# Fitting a nanobody to a RelE/ParE family toxin

The target is a RelE/ParE family toxin from a type II toxin-antitoxin system in Lactobacillaceae. The site combines its N-terminal strand and loops with a nearby helical face.

Target sequence: MVNINKELIQKELNKLKQKDNKEYQQIERLIFALSLRGRDLNRPQAASLRDDIYELRPKKHRVLYTFLGDDVVLLSICIKSGSKVSSKDFELALKRKKNILF

Starting nanobody: QVQLQESGGGLVQAGDSLRLSCAASGRGASSYHMGWFRQAPGKEREFVAASYWGTDYADSVKGRFTISRNNAKNTVYLQMNSLKPEDTAVYYCVAFKFSLSFGSPFVNPEYYWGQGTQVTVSS

A model of the two together, with the target as the first chain:
């Protein structure tokens, strides 16, 4: 089991709760599954990308995250577009990952 | 607060079945989700199965193991079919609570572990 830090995306999650509560609930359930399973979480709920960055896979979005020891940091949230996370969305997550001080 | 009583472990041969049980007792036990982890010698404790809003399984056990729950008894079961030597481990019951993470920037799981029950699968 792992602790989850949502600070970087909390404002976006609060907005999503107002806009599309059904999608918001799916994301919160996936975050709980991530807390339970940690690195064991995989498809269809999550997948590895690159640079130790992973994605949660709700219906309409992707939530990018990384591990920091026994903790998880949620890095960004983006709208699902086809089969891959866009370069722009991935680079935001990578920038935030690089700015994390242990 | 929550106490877990595991049973059903033992020594079996490859291809056999076992059924594990875990009864939760104590104040508020019915409000907890339940699941199973396992730990083989020299390995880290790993996820096996959980019952919460649905059922969830580790890839290594999917299709062979089935988790079920009797809410009236606060008891979770793990039906383990087609057992393999690599399933040899101490199996731990876990009771865990869904964090109230809505609006909170942090999710910290609240959980209780059972004492474990040994499952040994000989080839």
């Amino acid at each position: 089991m792992v602790n989850i830090n949502k600070e970087l995306i909390q404002k976006e999650l609060n907005k999503l709760k107002q806009k599309d509560n059904k999608e918001y609930q799916q994301i919160e359930r996936l975050i709980f599954a991530l807390s339970l399973r940690g690195r064991d979480l995989n498809r269809p709920q999550a997948a590895s990308l690159r640079d130790d960055i992973y994605e949660l896979r709700p219906k309409k979005h992707r939530v990018l995250y990384t591990f920091l020891g026994d903790d998880v940091v949620l890095l960004s949230i983006c709208i699902k577009s086809g089969s891959k996370v866009s370069s722009k969305d991935f680079e935001l997550a990578l920038k935030r990952k690089k700015n994390i001080l242990f | 607060q929550v106490q877990l009583q595991e049973s059903g472990g033992g020594l079996v041969q490859a291809g056999d079945s076992l059924r594990l049980s875990c009864a939760a007792s104590g104040r508020g036990a019915s409000s907890y989700h339940m699941g199973w982890f396992r730990q083989a010698p020299g390995k880290e404790r790993e996820f096996v199965a959980a019952s919460y809003w649905g059922t969830d399984y580790a890839d290594s056990v999917k299709g062979r193991f089935t988790i079920s729950r009797n809410n009236a008894k606060n008891t979770v079961y793990l039906q383990m079919n087609s057992l393999k030597p690599e399933d040899t481990a101490v199996y731990y019951c876990v009771a865990f609570k869904f964090s109230l993470s809505f609006g909170s920037p942090f999710v910290n799981p609240e959980y209780y572990w059972g004492q474990g029950t040994q499952v040994t699968v000989s080839s």

The structures here are computed, and each change in binding is a prediction rather than a measurement. Residues are numbered sequentially along each chain, not by an antibody scheme. Every trial mutates the current lead, meaning the best binder so far.

## CDR3 and the target's N terminus

Q: What does p.Tyr111Arg do in the binder's CDR3 loop?

A: The mutant is predicted to bind far more weakly. Binder Tyr111 rests against target Met1, whereas the arginine version cannot be placed reliably, so its contacts offer no explanation. The starting design remains the current lead.

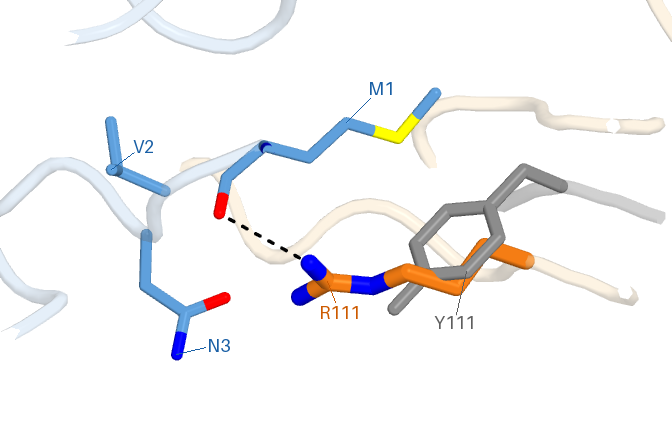
Position 111 in p.Tyr111Arg, with the old side chain gray, the new one orange, and target Met1, Val2 and Asn3 blue. Here and below, any dashes link polar atoms that lie close in one sampled model; a bond that most other predictions lack is treated as absent in the text.

Q: How does p.Leu100Gly + p.Phe106Tyr + p.Asn108Arg fare?

A: It comes out ahead in the prediction and becomes the current lead. Binder Tyr106 keeps the ring against target Asn5 and Glu7 and adds a hydrogen bond to Glu7. Before and after, position 100 has no lasting contact and position 108 only grazes target Asn3. No single mutation can take the credit.

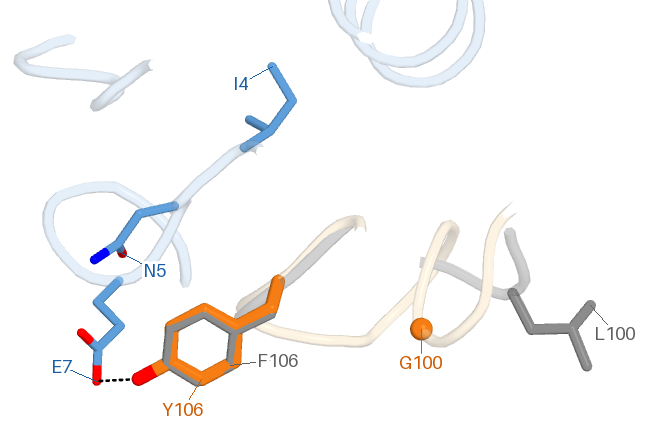
The p.Phe106Tyr and p.Leu100Gly mutations, with target Ile4, Asn5 and Glu7.

Q: What follows from p.Phe102Asn?

A: Predicted binding is essentially unchanged, and Phe102 stays. The ring lies against target Gln25 and Glu28, while asparagine hydrogen-bonds to target Tyr24. The polar contact may compensate for the lost packing.

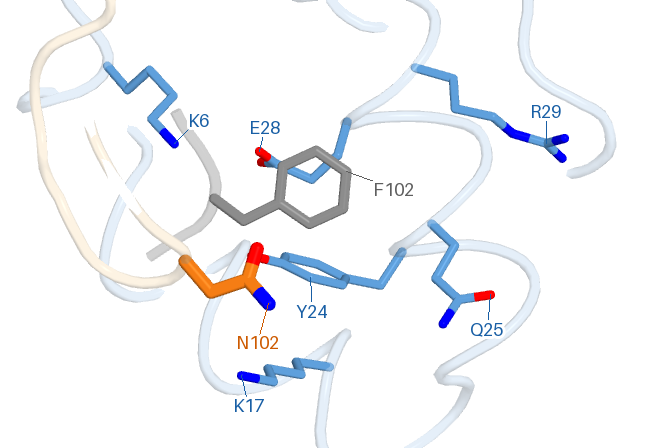
The p.Phe102Asn mutation, with target residues including Tyr24, Gln25 and Glu28.

Q: What is the effect of p.Tyr111Met?

A: The modelled interface deteriorates sharply. Methionine still meets target Met1, but binder Val94 and Phe96 lose their contact with it. The flexible chain may disturb how Met1 sits among them.

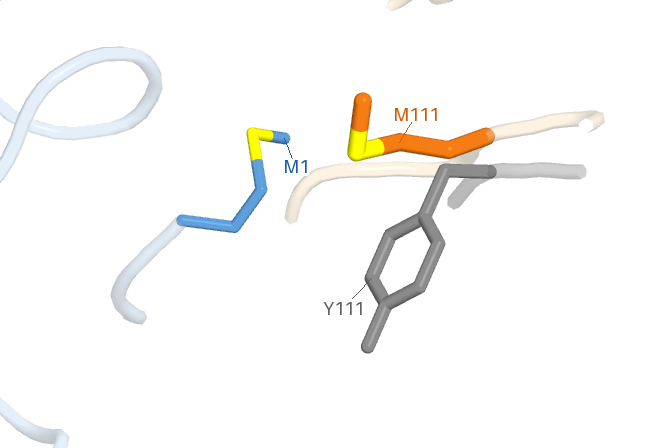
The p.Tyr111Met mutation beside target Met1.

Q: And p.Tyr111Ala?

A: This mutant is predicted to bind more tightly and is carried forward. Alanine contacts target Met1, as tyrosine does, without costing any neighboring contacts. A methyl group seems sufficient and may leave Met1 more room.

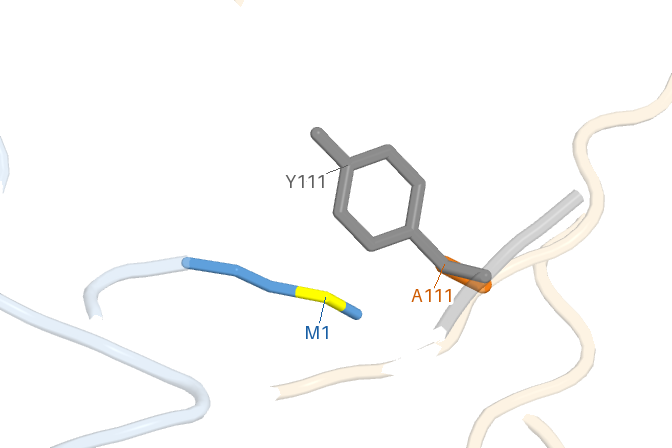
The p.Tyr111Ala mutation beside target Met1.

## CDR3 along the strand and adjoining loop

Q: What happens with p.Val94Ile + p.Phe96Leu + p.Tyr106Trp?

A: The set is computed to be strongly unfavorable. Binder Ile94 engages target Met1 more fully, but Leu96 trades Met1 for target Phe32. Binder Trp106 leaves target Glu7 and reaches Asn3, Ile4 and Asp71. Contacts from other binder residues to target Leu36, Arg37 and Asp40 also disappear, suggesting a broad shift that cannot be pinned on one mutation.

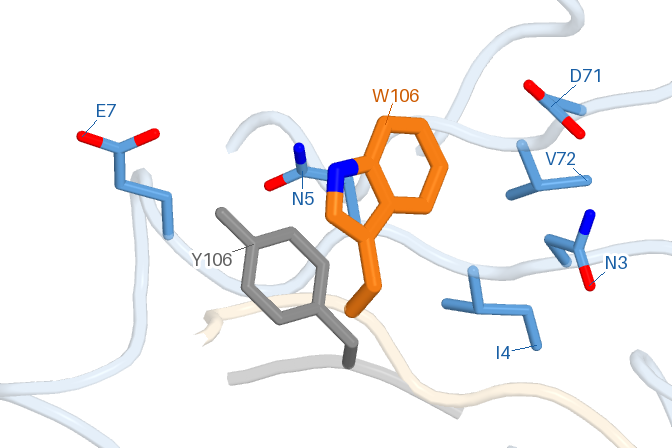
The p.Tyr106Trp mutation, with target residues including Asn3, Asn5, Glu7 and Asp71.

Q: How does p.Ser101Gly compare with the current lead?

A: The modelled interaction gets stronger, and Gly101 is kept. Serine only brushes target Lys6, whereas glycine hydrogen-bonds to it through the backbone. Glycine's wider range of backbone angles may let the loop turn toward the lysine.

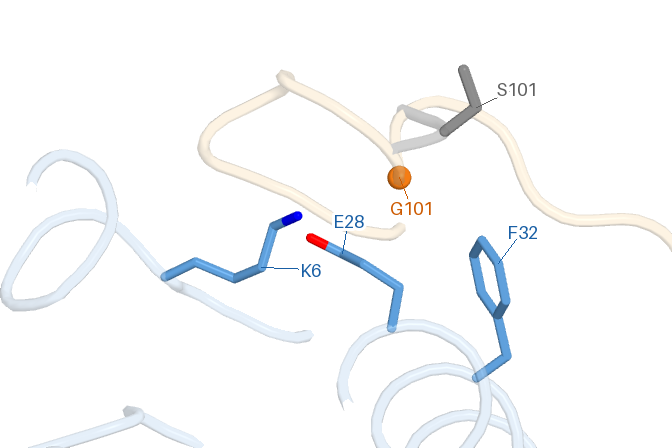
The p.Ser101Gly mutation, with target Lys6, Glu28 and Phe32.

Q: What does p.Tyr106Phe do?

A: The prediction stays about level, so Tyr106 remains. Phenylalanine loses the hydrogen bond to target Glu7 but still lies against Asn5 and Glu7. The hydroxyl therefore seems to add little, and may not explain the gain when Tyr106 arrived with Gly100 and Arg108.

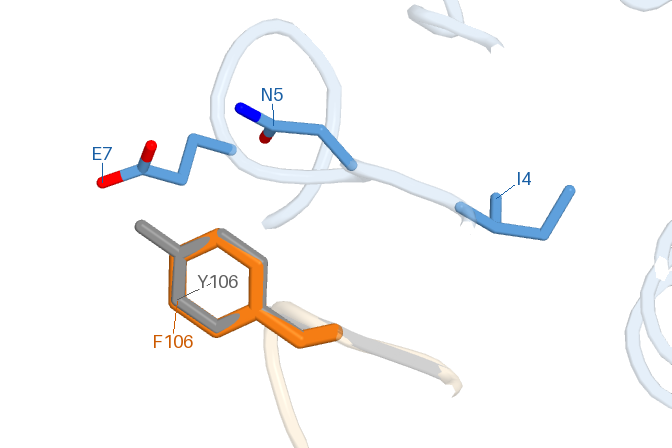
The p.Tyr106Phe mutation, with target Ile4, Asn5 and Glu7.

Q: What comes of p.Phe102Asp + p.Pro105Val + p.Val107Pro?

A: It is predicted to bind more weakly. Binder Pro107 loses the backbone pairing with target Ile4, plausibly because proline has no amide hydrogen. The pairing with target Lys6 passes from binder position 105 to Ser104. Binder Asp102 also gives up the ring's contacts with target Tyr24, Gln25, Glu28 and Phe32. Any of these could contribute.

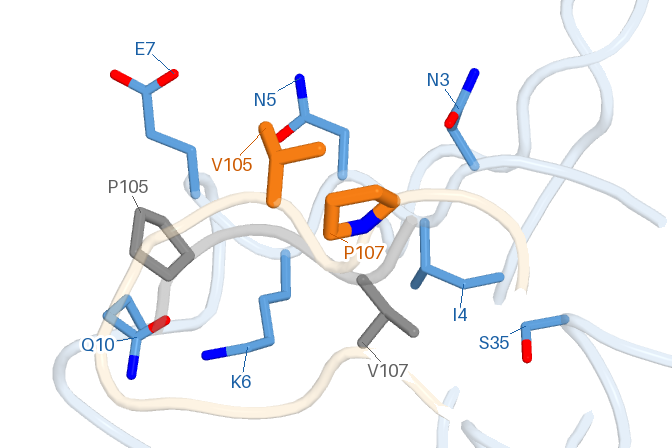
The p.Val107Pro and p.Pro105Val mutations, with target residues including Ile4, Asn5 and Lys6.

Q: How does p.Ser104Asn turn out?

A: Computed binding hardly moves, and Ser104 stays. Asparagine loses serine's backbone hydrogen bond to target Lys6, and binder Gly101 and Gly103 lose their bonds too. The backbone of binder Phe102 gains bonds to target Lys6, Gln10 and Glu28, perhaps an even exchange.

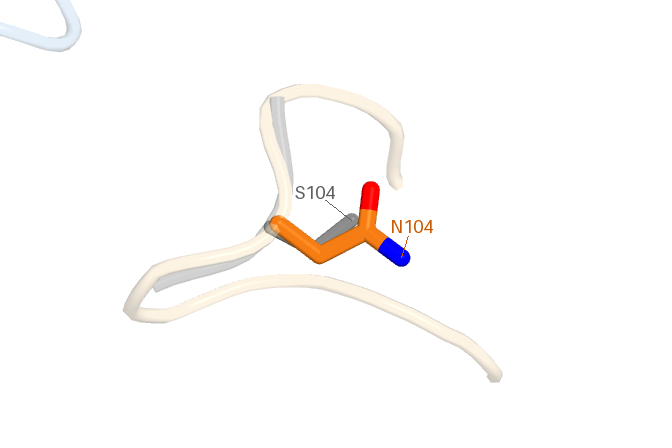
The p.Ser104Asn mutation, with no target residue near enough to draw.

Q: What about p.Gly101Glu + p.Tyr106Trp + p.Pro109Leu?

A: The combination comes out behind in the prediction. Binder Glu101 loses the bond to target Lys6 and finds no stable partner, and Trp106 again leaves target Glu7. Binder Leu109 keeps target Met1 but exchanges Val2 and Asn3 for Phe32, Ser35 and Leu36. The new helix contacts apparently do not repay the losses.

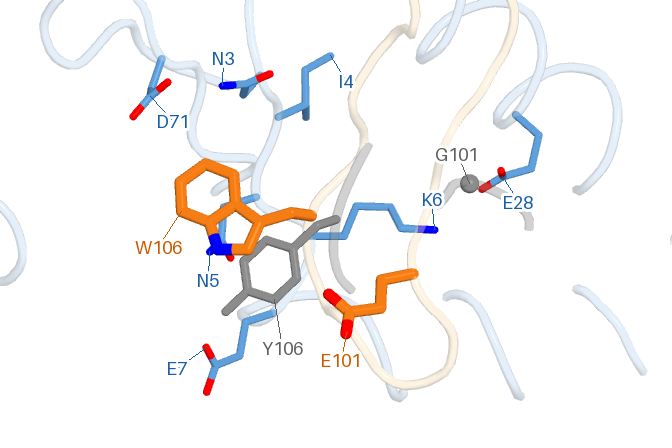
The p.Tyr106Trp and p.Gly101Glu mutations, with target residues including Lys6, Glu7, Glu28 and Asp71.

## Around target Met1 and Asn3

Q: What is the result of p.Phe96Tyr?

A: The modelled interaction gets weaker. Both rings contact target Met1 and Leu36, so the contacts do not explain it. One possibility is the cost of burying a hydroxyl among nonpolar side chains.

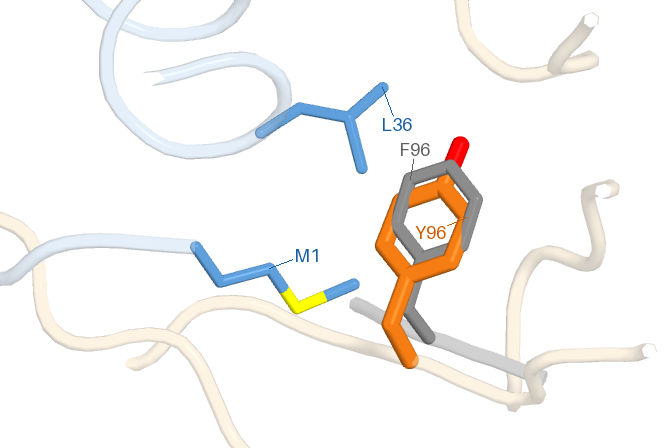
The p.Phe96Tyr mutation, with target Met1 and Leu36.

Q: How does p.Ala111Ser fare?

A: It is computed to be roughly neutral, and Ala111 stays. Both residues touch target Met1, suggesting that small size matters more here than a strictly nonpolar side chain.

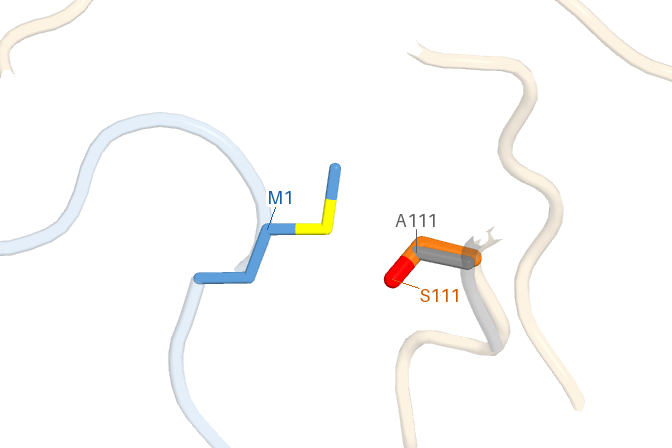
The p.Ala111Ser mutation beside target Met1.

Q: What happens with p.Arg108His?

A: Predicted binding holds steady, so Arg108 remains. Arginine skims target Asn3, while histidine rests against it and forms a hydrogen bond. Such a bond may merely replace one with water.

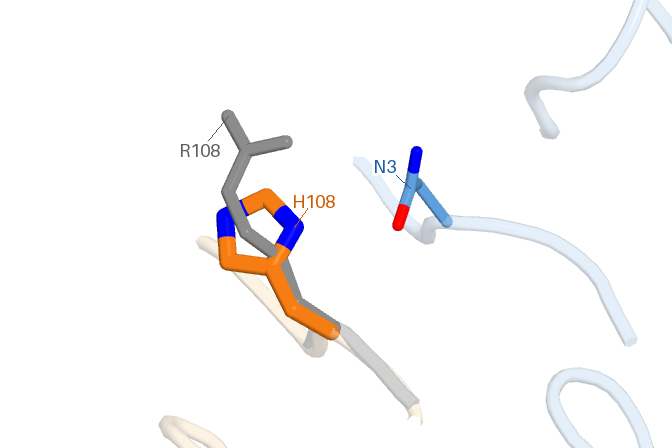
The p.Arg108His mutation beside target Asn3.

## CDR2, CDR3 and the helical face

Q: What does p.Asp56Thr + p.Phe98Val + p.Gly101Ile do?

A: The modelled interface deteriorates. In CDR2, Thr56 loses aspartate's salt bridge to target Arg37. The smaller binder Val98 keeps target Phe32 but not Ser35, and Ile101 swaps the bond to target Lys6 for contacts with Glu28, Ile31 and Phe32. The lost charge pair is a plausible cost, but is not tested alone.

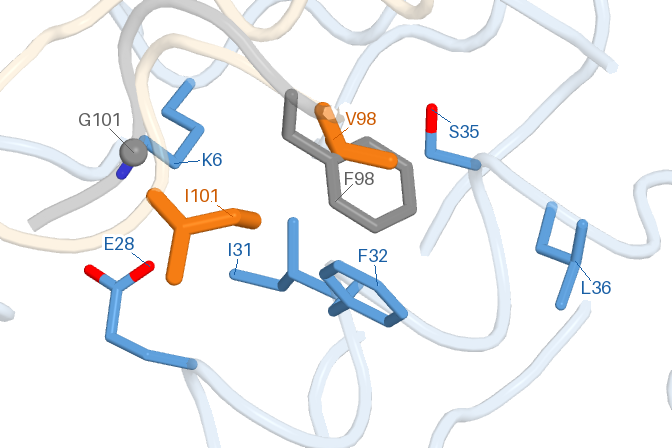
The p.Gly101Ile and p.Phe98Val mutations, with target residues including Lys6, Ile31, Phe32 and Ser35.

Q: How does p.Tyr52His + p.Gly103Arg + p.Pro109Leu compare?

A: It is predicted to bind much more weakly. Binder position 52 switches from target Leu36 to Phe32. Binder Arg103 loses glycine's backbone bond to target Tyr24 and sits near target Lys17, where like charges may repel. Binder Leu109 again trades target Val2 and Asn3 for the helix. Their separate effects are unknown.

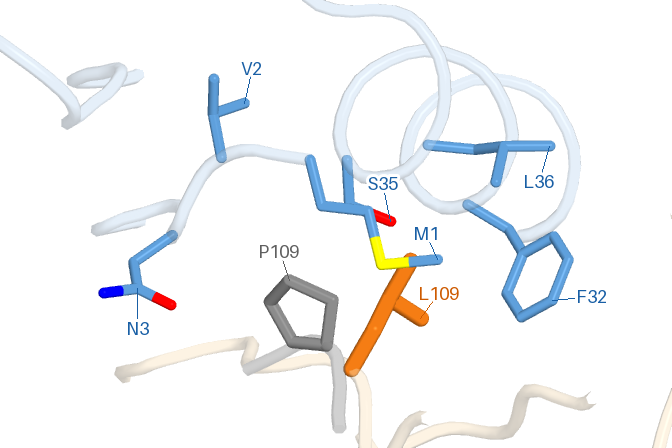
The p.Pro109Leu mutation, with target Met1, Val2, Asn3, Phe32, Ser35 and Leu36.

## The whole interface

The best design carries p.Leu100Gly + p.Ser101Gly + p.Phe106Tyr + p.Asn108Arg + p.Tyr111Ala. It comes out far ahead of the start in the prediction, with a confidently modelled interface.

Final sequence: QVQLQESGGGLVQAGDSLRLSCAASGRGASSYHMGWFRQAPGKEREFVAASYWGTDYADSVKGRFTISRNNAKNTVYLQMNSLKPEDTAVYYCVAFKFSGGFGSPYVRPEAYWGQGTQVTVSS

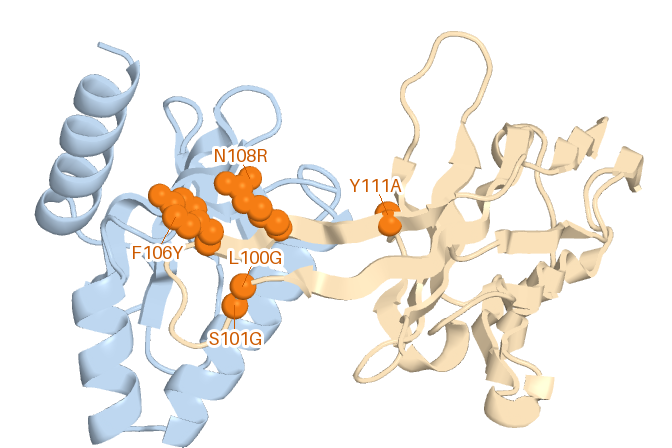
The final complex, with the target pale blue, the binder pale orange and side chains that differ from the start as orange spheres.

The predictions favor a CDR3 that pairs backbones with the target, through binder Pro105 to target Lys6 and binder Val107 to target Ile4. They prefer glycine at 101 and accept phenylalanine or tyrosine at 106. Binder Val94, Phe96 and Pro109 surround target Met1, ideally with a small alanine or serine at 111.

On the helix, the favored design sets aromatic binder residues 37, 47, 52, 53 and 98 against target Phe32 or Leu36, and pairs binder Asp56 with target Arg37. Binder positions 102, 104 and 108 tolerate some polar substitutions.

The predictions argue against long, flexible side chains at 111 and tyrosine at 96. Less certainly, because they appear only in combinations, the binder should also avoid tryptophan at 106, proline at 107, leucine at 109, large residues at 101 or 103, and losing the charge at 56.